# A nanobody against a polymer-forming cytoskeletal protein

An exposed valine sits at the heart of this binding site, on a strand of a polymer-forming cytoskeletal protein from Myxococcota. Around it lie glycine-rich loops, a histidine and several acidic side chains. The binder is a nanobody (VHH), and the target sequence may represent just one domain of its protein.

Target sequence: MVRGRLDGKGDLRVEGVLEGELDLEGDVAVGPDGTLVGPLRARSIEVAGEVHGDVLAGDTVAIRAGGRVQGDVRARRIAIDDGAALHGGIEMDFDLEEDEEARR

Starting nanobody: QVQLQESGGGLVQPGGSLRLSCAASGSISNIDAVGWYRQAPGKQREPVAISLSGGRLVYAEPVKGRFTISRDNAQNKVYLQMNSLKPEDTAVYYCWLYDRSSRRFSWGQGTQVTVSS

Co-folded model of the target and the binder:
Amino acid sequence: MVRGRLDGKGDLRVEGVLEGELDLEGDVAVGPDGTLVGPLRARSIEVAGEVHGDVLAGDTVAIRAGGRVQGDVRARRIAIDDGAALHGGIEMDFDLEEDEEARR
Amino acid sequence: QVQLQESGGGLVQPGGSLRLSCAASGSISNIDAVGWYRQAPGKQREPVAISLSGGRLVYAEPVKGRFTISRDNAQNKVYLQMNSLKPEDTAVYYCWLYDRSSRRFSWGQGTQVTVSS
Repeated sequence: MVRGRLDGKGDLRVEGVLEGELDLEGDVAVGPDGTLVGPLRARSIEVAGEVHGDVLAGDTVAIRAGGRVQGDVRARRIAIDDGAALHGGIEMDFDLEEDEEARR
Repeated sequence: QVQLQESGGGLVQPGGSLRLSCAASGSISNIDAVGWYRQAPGKQREPVAISLSGGRLVYAEPVKGRFTISRDNAQNKVYLQMNSLKPEDTAVYYCWLYDRSSRRFSWGQGTQVTVSS
């Protein structure tokens, strides 16, 4: 594999080392022992391990205790728990509540 | 785009050591992540070691305590010191880097390491 790009609709859990581009419609969780290097795009993203790259979620990014992100984070909602680290910029994409998704 | 070329592979006896070198065609001083992975014939690639900005080092479990990754930003090189080599370390070793500013990976061409009696 020369360069990895993973696209799809499924969810993914990273428990080891992964380098490459991730672009999923589902949820991604980087577990406490996980290290992800590269750009990450998903619906919701949870980081308990380490991410080096920009993180773009269509909905939520949560950085849990012990989680580390070095890169810019963009999402509608961003949660950073006590004991988490973020080195990079934050951009919150607040959206108008008249969208149908907000009622569900 | 940075080009990468590995060297330093070869045949070594179990318990021996090798130092792999990866020459980059451009500056690596601004690069957030550089690393090594390996692939044996017929097997999936597996991570080996990563050097992250800020001095953080990440090693795969099979190589912890035996391998050391380092980089020389002045010479634009990445190294992998491999000690206490075992037959299961036999693989083609590839260096890589991730440039977060361009969101691009660069991958090397690989160097063969063979550990055999």

Residues are numbered sequentially along each chain, without an antibody numbering scheme. All structures and rankings here are computed, and none has been checked by experiment.

The central valine is target Val37, which meets the nanobody's Ala33, Trp96, Tyr98 and Phe105. Each candidate carries mutations in the nanobody and is compared with the baseline, the best design up to that point.

## The central patch and its rim

The first candidate carries Asp32Asn in CDR1, where the aspartate only grazes target His52 and Gln70. The modelled interface deteriorates, and the nanobody can no longer be placed reliably. Asparagine has nearly the same shape but lacks the charge, so the carboxylate may matter more than its faint contacts suggest.

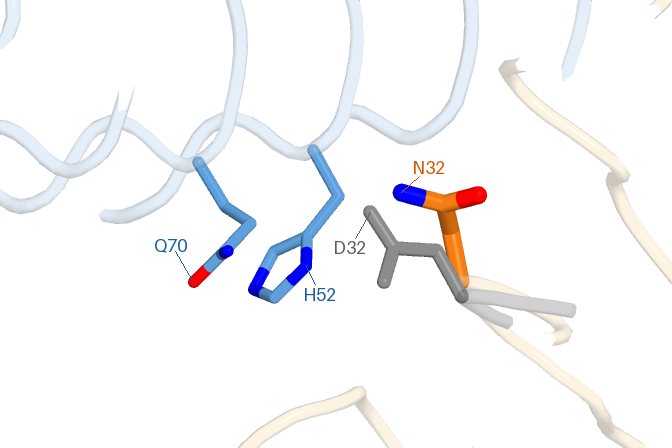
Asp32Asn beside target His52 and Gln70, with the old side chain in gray, the new one in orange and target residues in blue. Only one of the repeated predictions is pictured each time, with dashes for its possible hydrogen bonds; the description keeps to bonds found in a majority of the models.

Tyr98Leu alters a CDR3 residue that lies against target Val37, Gly38 and Pro39. This candidate ranks worse, with no dependable binding mode. Glycine leaves backbone exposed and proline offers a nonpolar ring, a surface that probably suits a flat aromatic group better than a shorter, branched one.

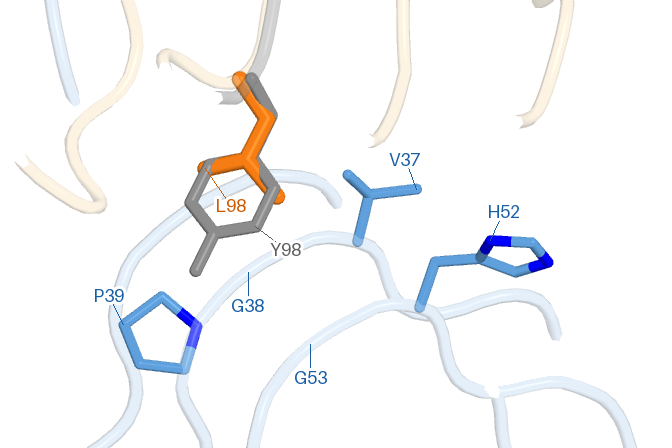
Tyr98Leu, laid onto the baseline pose, near target Val37, Gly38 and Pro39.

Next, Ile50Pro in CDR2 is paired with Arg103Lys in CDR3. The isoleucine rests on target Val17, and the arginine forms a salt bridge with target Asp54. The pair scores below the baseline and its placement is uncertain. Proline could disturb the strand that carries it, while lysine keeps the charge but offers fewer hydrogen-bond donors. Either could be responsible.

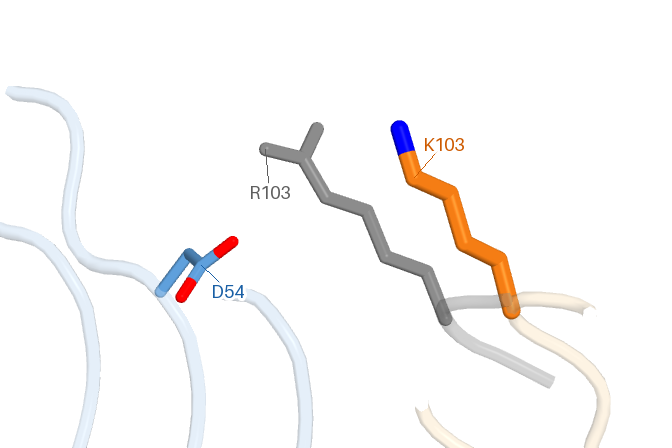
Arg103Lys, laid onto the baseline pose, beside target Asp54.

Leu52Gln and Tyr98Asn replace the CDR2 leucine touching target His52 and the tyrosine covering target Val37 to Pro39. The result is a poorer predicted binder with no settled orientation. Both mutations put polar amides where there was nonpolar surface, which may make burial less favorable, though their effects cannot be separated.

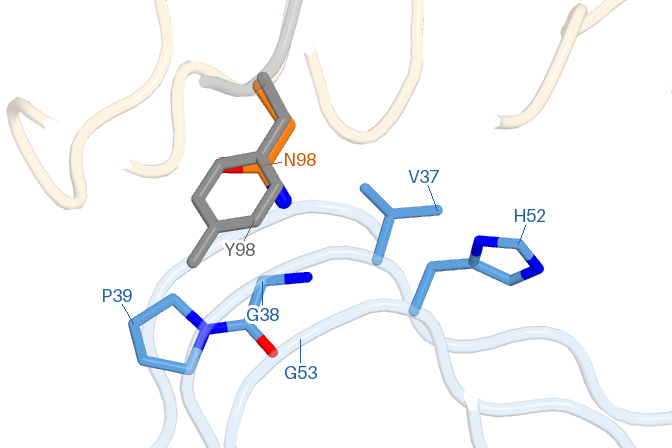
Tyr98Asn, laid onto the baseline pose, near target Val37, Gly38 and Pro39.

Asp32Gly and Ala33Phe change neighbors in CDR1, one brushing target His52 and Gln70 and the other contacting target Val37. The candidate ranks worse, and no convincing complex emerges. Glycine removes the carboxylate and loosens the backbone, while phenylalanine may be too large for a space that holds a methyl group.

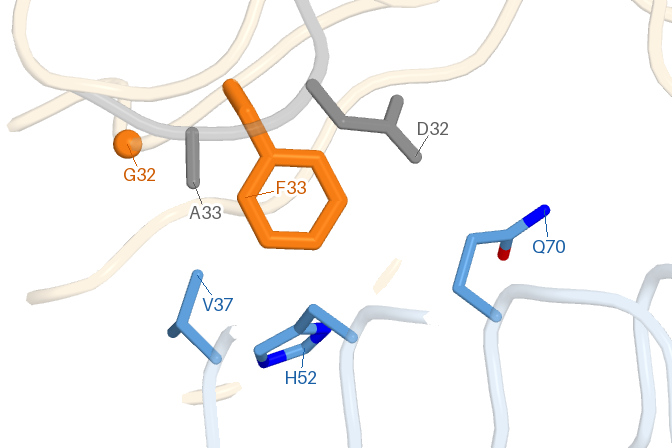
Asp32Gly and Ala33Phe near target Val37, His52 and Gln70.

Val58Leu is combined with Phe105Trp. The CDR2 valine lightly touches target Val17 and Thr35, whereas the CDR3 phenylalanine spans target Glu19, Gly20, Val37 and Gly38. The modelled interface deteriorates, leaving the docking in doubt. Both replacements are larger, so crowding at either site is plausible.

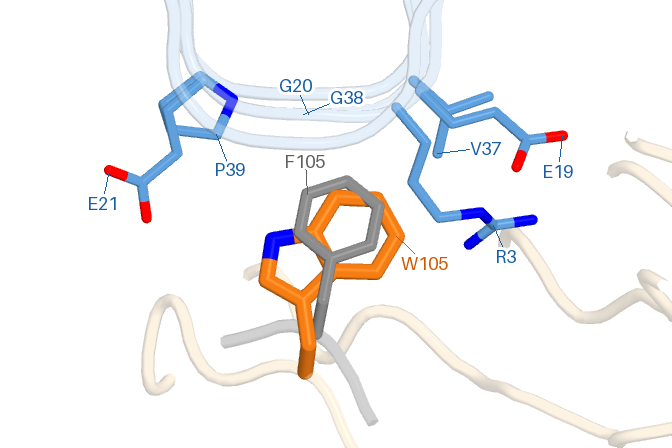
Phe105Trp among target Glu19, Gly20, Val37 and Gly38.

## CDR2 and the surface from target Val17 to His52

Ile50Val shortens the side chain on target Val17, and Tyr59Arg replaces a CDR2 residue with no persistent target contact. This candidate ranks better and becomes the baseline. Val50 still meets target Val17, which the nanobody's Val58 now also presses against, and Tyr98 extends to target Gly53. Arg59 makes no lasting contact. The smaller valine may let the surfaces settle closer, or the arginine may complement the acidic target from a distance; neither mutation is tested alone.

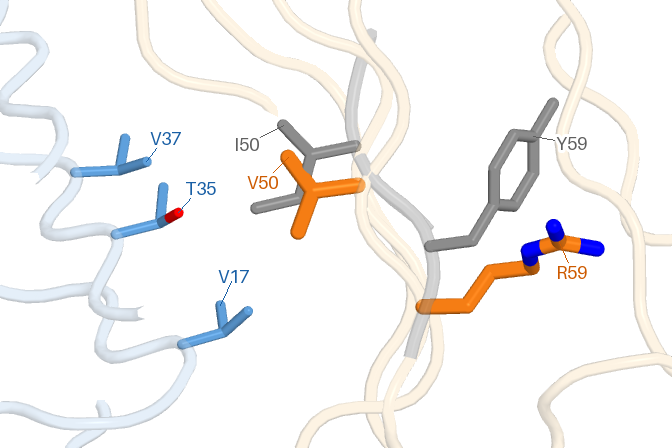
Ile50Val and Tyr59Arg, with target Val17, Thr35 and Val37.

On this new baseline, Asp32Asn returns with Val50Ile, changing the aspartate at the fringe of target His52 and Gln70 and the valine on target Val17. The candidate scores far below the baseline and lacks a trustworthy pose. Asp32Asn was unfavorable alone, so the drop cannot be assigned to the restored isoleucine.

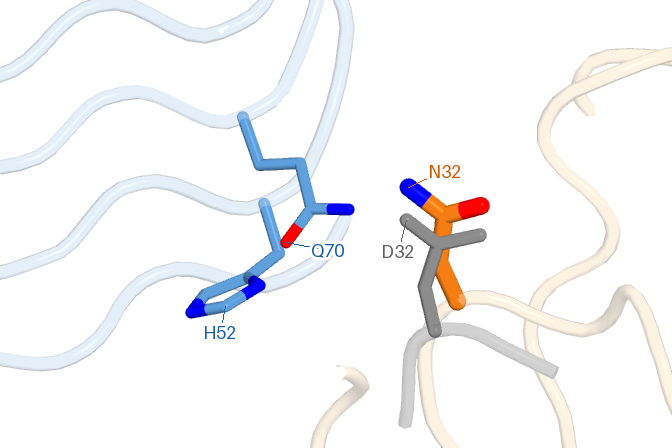
Asp32Asn beside target His52 and Gln70.

Leu52Arg and Phe105Tyr alter the leucine against target His52 and the ring over target Glu19, Gly20, Val37 and Gly38. The pair ranks far worse, with the nanobody's position unresolved. One mutation brings a charge and the other a hydroxyl into a nonpolar contact, and either group may be costly to remove from water.

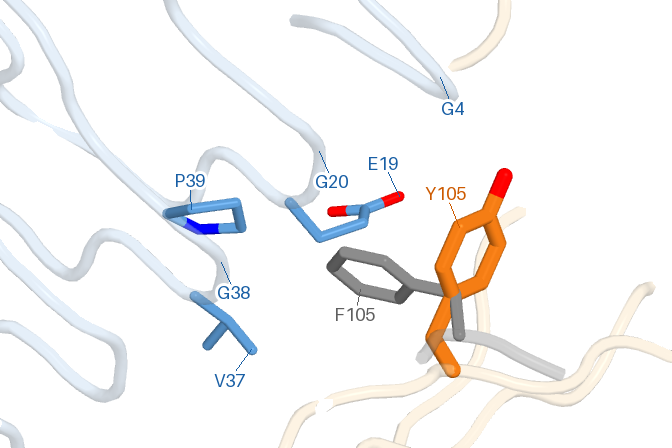
Phe105Tyr, laid onto the baseline pose, near target Glu19, Gly20, Val37 and Gly38.

Leu52Tyr alone puts an aromatic ring in place of the leucine contacting target His52. It gives a much poorer predicted binder, for which no stable arrangement is found. Although tyrosine can stack with histidine, this position appears to prefer a compact, nonpolar side chain.

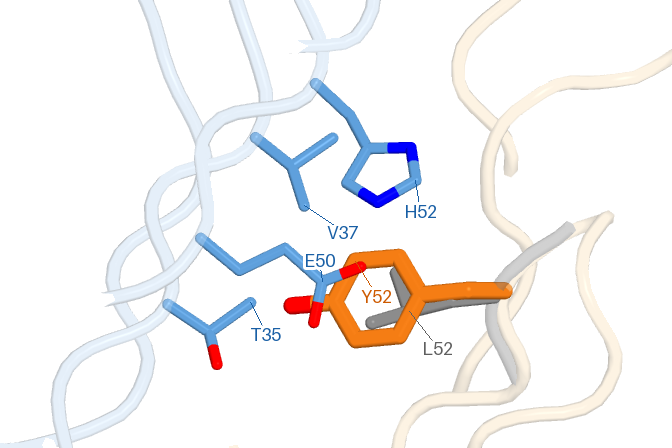
Leu52Tyr, laid onto the baseline pose, near target Thr35, Glu50 and His52.

Phe105Tyr now appears by itself, adding a hydroxyl to the ring that covers target Val37 and the nearby glycines. The modelled interface deteriorates sharply and the pose becomes unreliable. A single added oxygen is therefore enough, perhaps because it finds neither room nor a good hydrogen-bond partner.

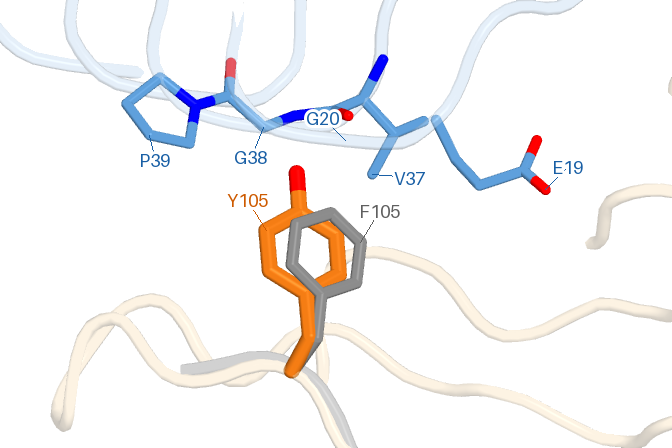
Phe105Tyr, laid onto the baseline pose, over target Glu19, Gly20, Val37 and Gly38.

Leu52Trp comes with Ser53Asn. The leucine lies against target His52, and the adjacent serine just reaches target His52 and Gln70. This candidate ranks far worse and has no well-defined placement. Tryptophan's bulk fits the idea of limited room at position 52, although the asparagine may contribute.

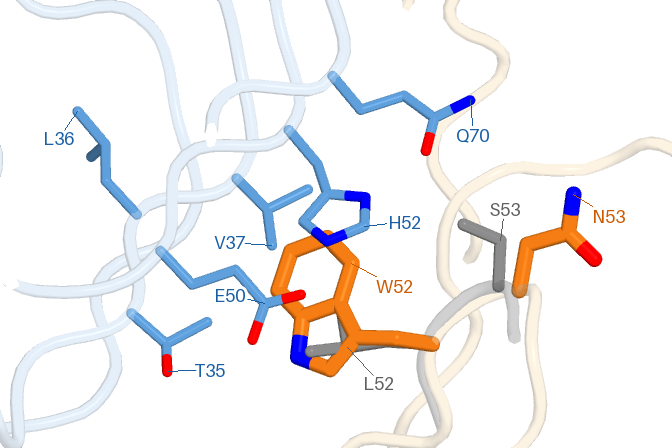
Leu52Trp and Ser53Asn near target Thr35, His52 and Gln70.

## The edge around target Asp54 and Gln70

Arg100Trp replaces a CDR3 arginine that lies along target Gly53 and Gly71 and forms a salt bridge with target Asp54. The modelled interface improves greatly, and the candidate becomes the baseline. Trp100 hydrogen-bonds to target Asp54 and rests against target Gly71 and Asp72. Elsewhere, the nanobody's Arg103 gains a salt bridge with target Asp72, and Asp32 closes on target His52 and hydrogen-bonds to target Gln70. The rigid indole probably covers this loop better than a flexible arginine while still supplying a hydrogen-bond donor. An exposed salt bridge can be worth less than a well-fitted ring.

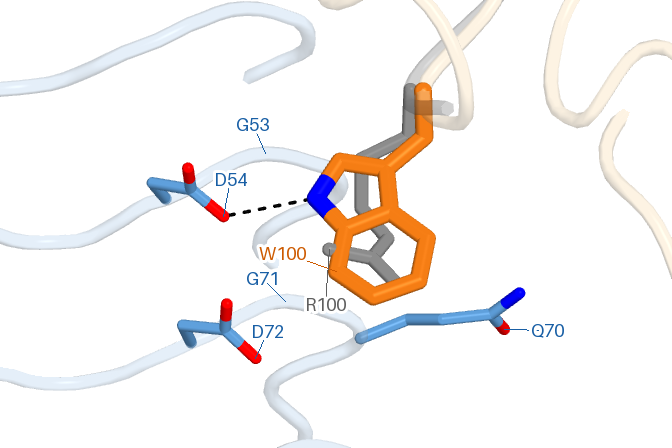
Arg100Trp beside target Asp54, Gly71 and Asp72.

Asp32Asn is next paired with Phe105Ala. The aspartate now hydrogen-bonds to both target His52 and Gln70, and the phenylalanine still covers target Glu19, Gly20, Val37 and Gly38. The candidate scores far below the baseline, without a credible docked structure. Asparagine changes the pattern of donors and acceptors, and alanine likely leaves a gap, so both may do harm.

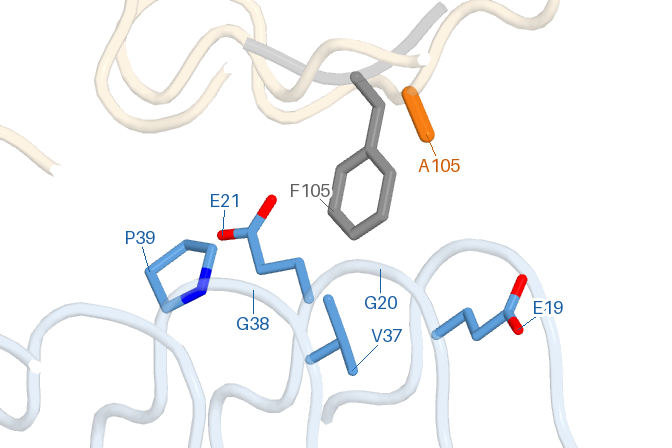
Phe105Ala near target Glu19, Gly20, Val37 and Gly38.

Asp32Leu and Trp96Arg replace that same hydrogen-bonding aspartate and the CDR3 tryptophan lying on target Glu19 and Val37. The result is a far poorer predicted binder whose pose cannot be trusted. Leucine's side chain cannot hydrogen-bond. Arginine might pair with target Glu19, but would presumably cover target Val37 less well than an indole.

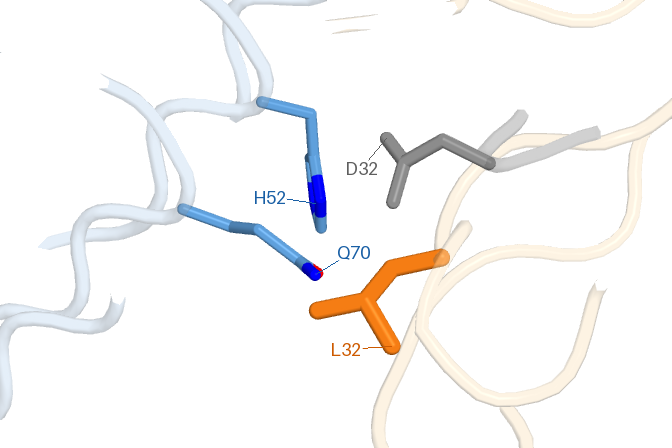
Asp32Leu beside target His52 and Gln70.

## The periphery of CDR2 and CDR3

Val58Pro changes a residue touching target Val17, and Ser102Leu changes a CDR3 residue with no consistent target contact. The pair ranks better and is carried forward. Pro58 meets target Val17 and Thr35, while Leu102 makes no steady contact. The nanobody's Leu52 now reaches target Thr35, and Arg59 hydrogen-bonds to the backbone of target Pro32 and Ala48. Its Arg56 loses close packing with target Glu50 but keeps the salt bridge. Since the changes cluster in CDR2, proline may be reshaping that segment, though a contribution from Leu102 cannot be excluded.

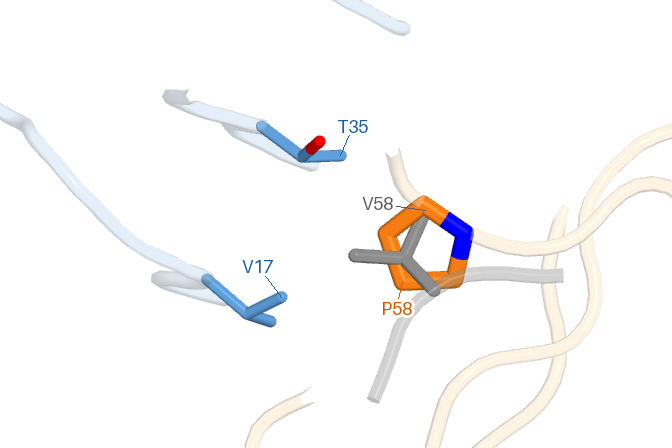
Val58Pro against target Val17 and Thr35.

## The interface as a whole

This last baseline is the best design overall, carrying Ile50Val, Val58Pro, Tyr59Arg, Arg100Trp and Ser102Leu. It ranks far better than the starting nanobody, and its interface is predicted with confidence.

Final nanobody: QVQLQESGGGLVQPGGSLRLSCAASGSISNIDAVGWYRQAPGKQREPVAVSLSGGRLPRAEPVKGRFTISRDNAQNKVYLQMNSLKPEDTAVYYCWLYDWSLRRFSWGQGTQVTVSS

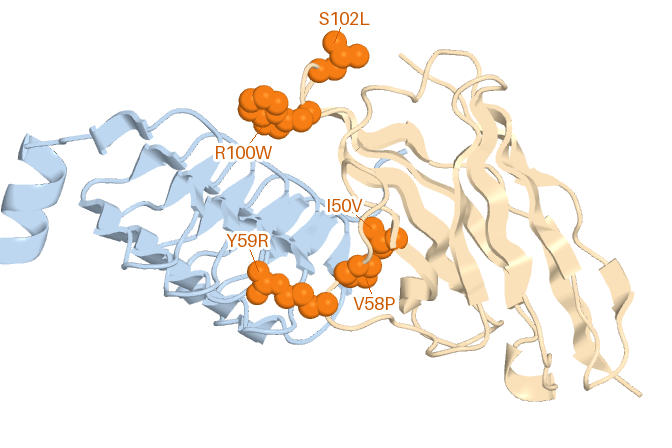
The final complex, with the target in pale blue, the nanobody in pale orange and side chains that differ from the start as orange spheres.

The predictions favor aromatic cover over target Val37 and its neighboring glycines, supplied by the nanobody's Trp96, Tyr98 and Phe105, with a small Ala33 alongside. Tyr98Leu and Phe105Tyr each rank worse alone, so both ring shape and small polar additions seem to matter. On the target's Val17, Thr35 and His52, the favored design places compact nonpolar side chains: Val50, Leu52 and Pro58.

Around the rim, the models favor an aspartate at nanobody position 32 for target His52 and Gln70, and a tryptophan at position 100 for the loops bearing target Asp54 and Gly71. Nanobody arginines meet the acidic groups: Arg103 pairs with target Asp54 and Asp72, Arg56 and Arg59 with target Glu50, and framework Arg45 with target Glu19.

The predictions argue against removing the charge at nanobody position 32, putting large or polar residues at 52, or replacing the rings at 96, 98 and 105. Much of that evidence comes from paired mutations, and the firmest cautions are those seen alone: Asp32Asn, Leu52Tyr, Tyr98Leu and Phe105Tyr.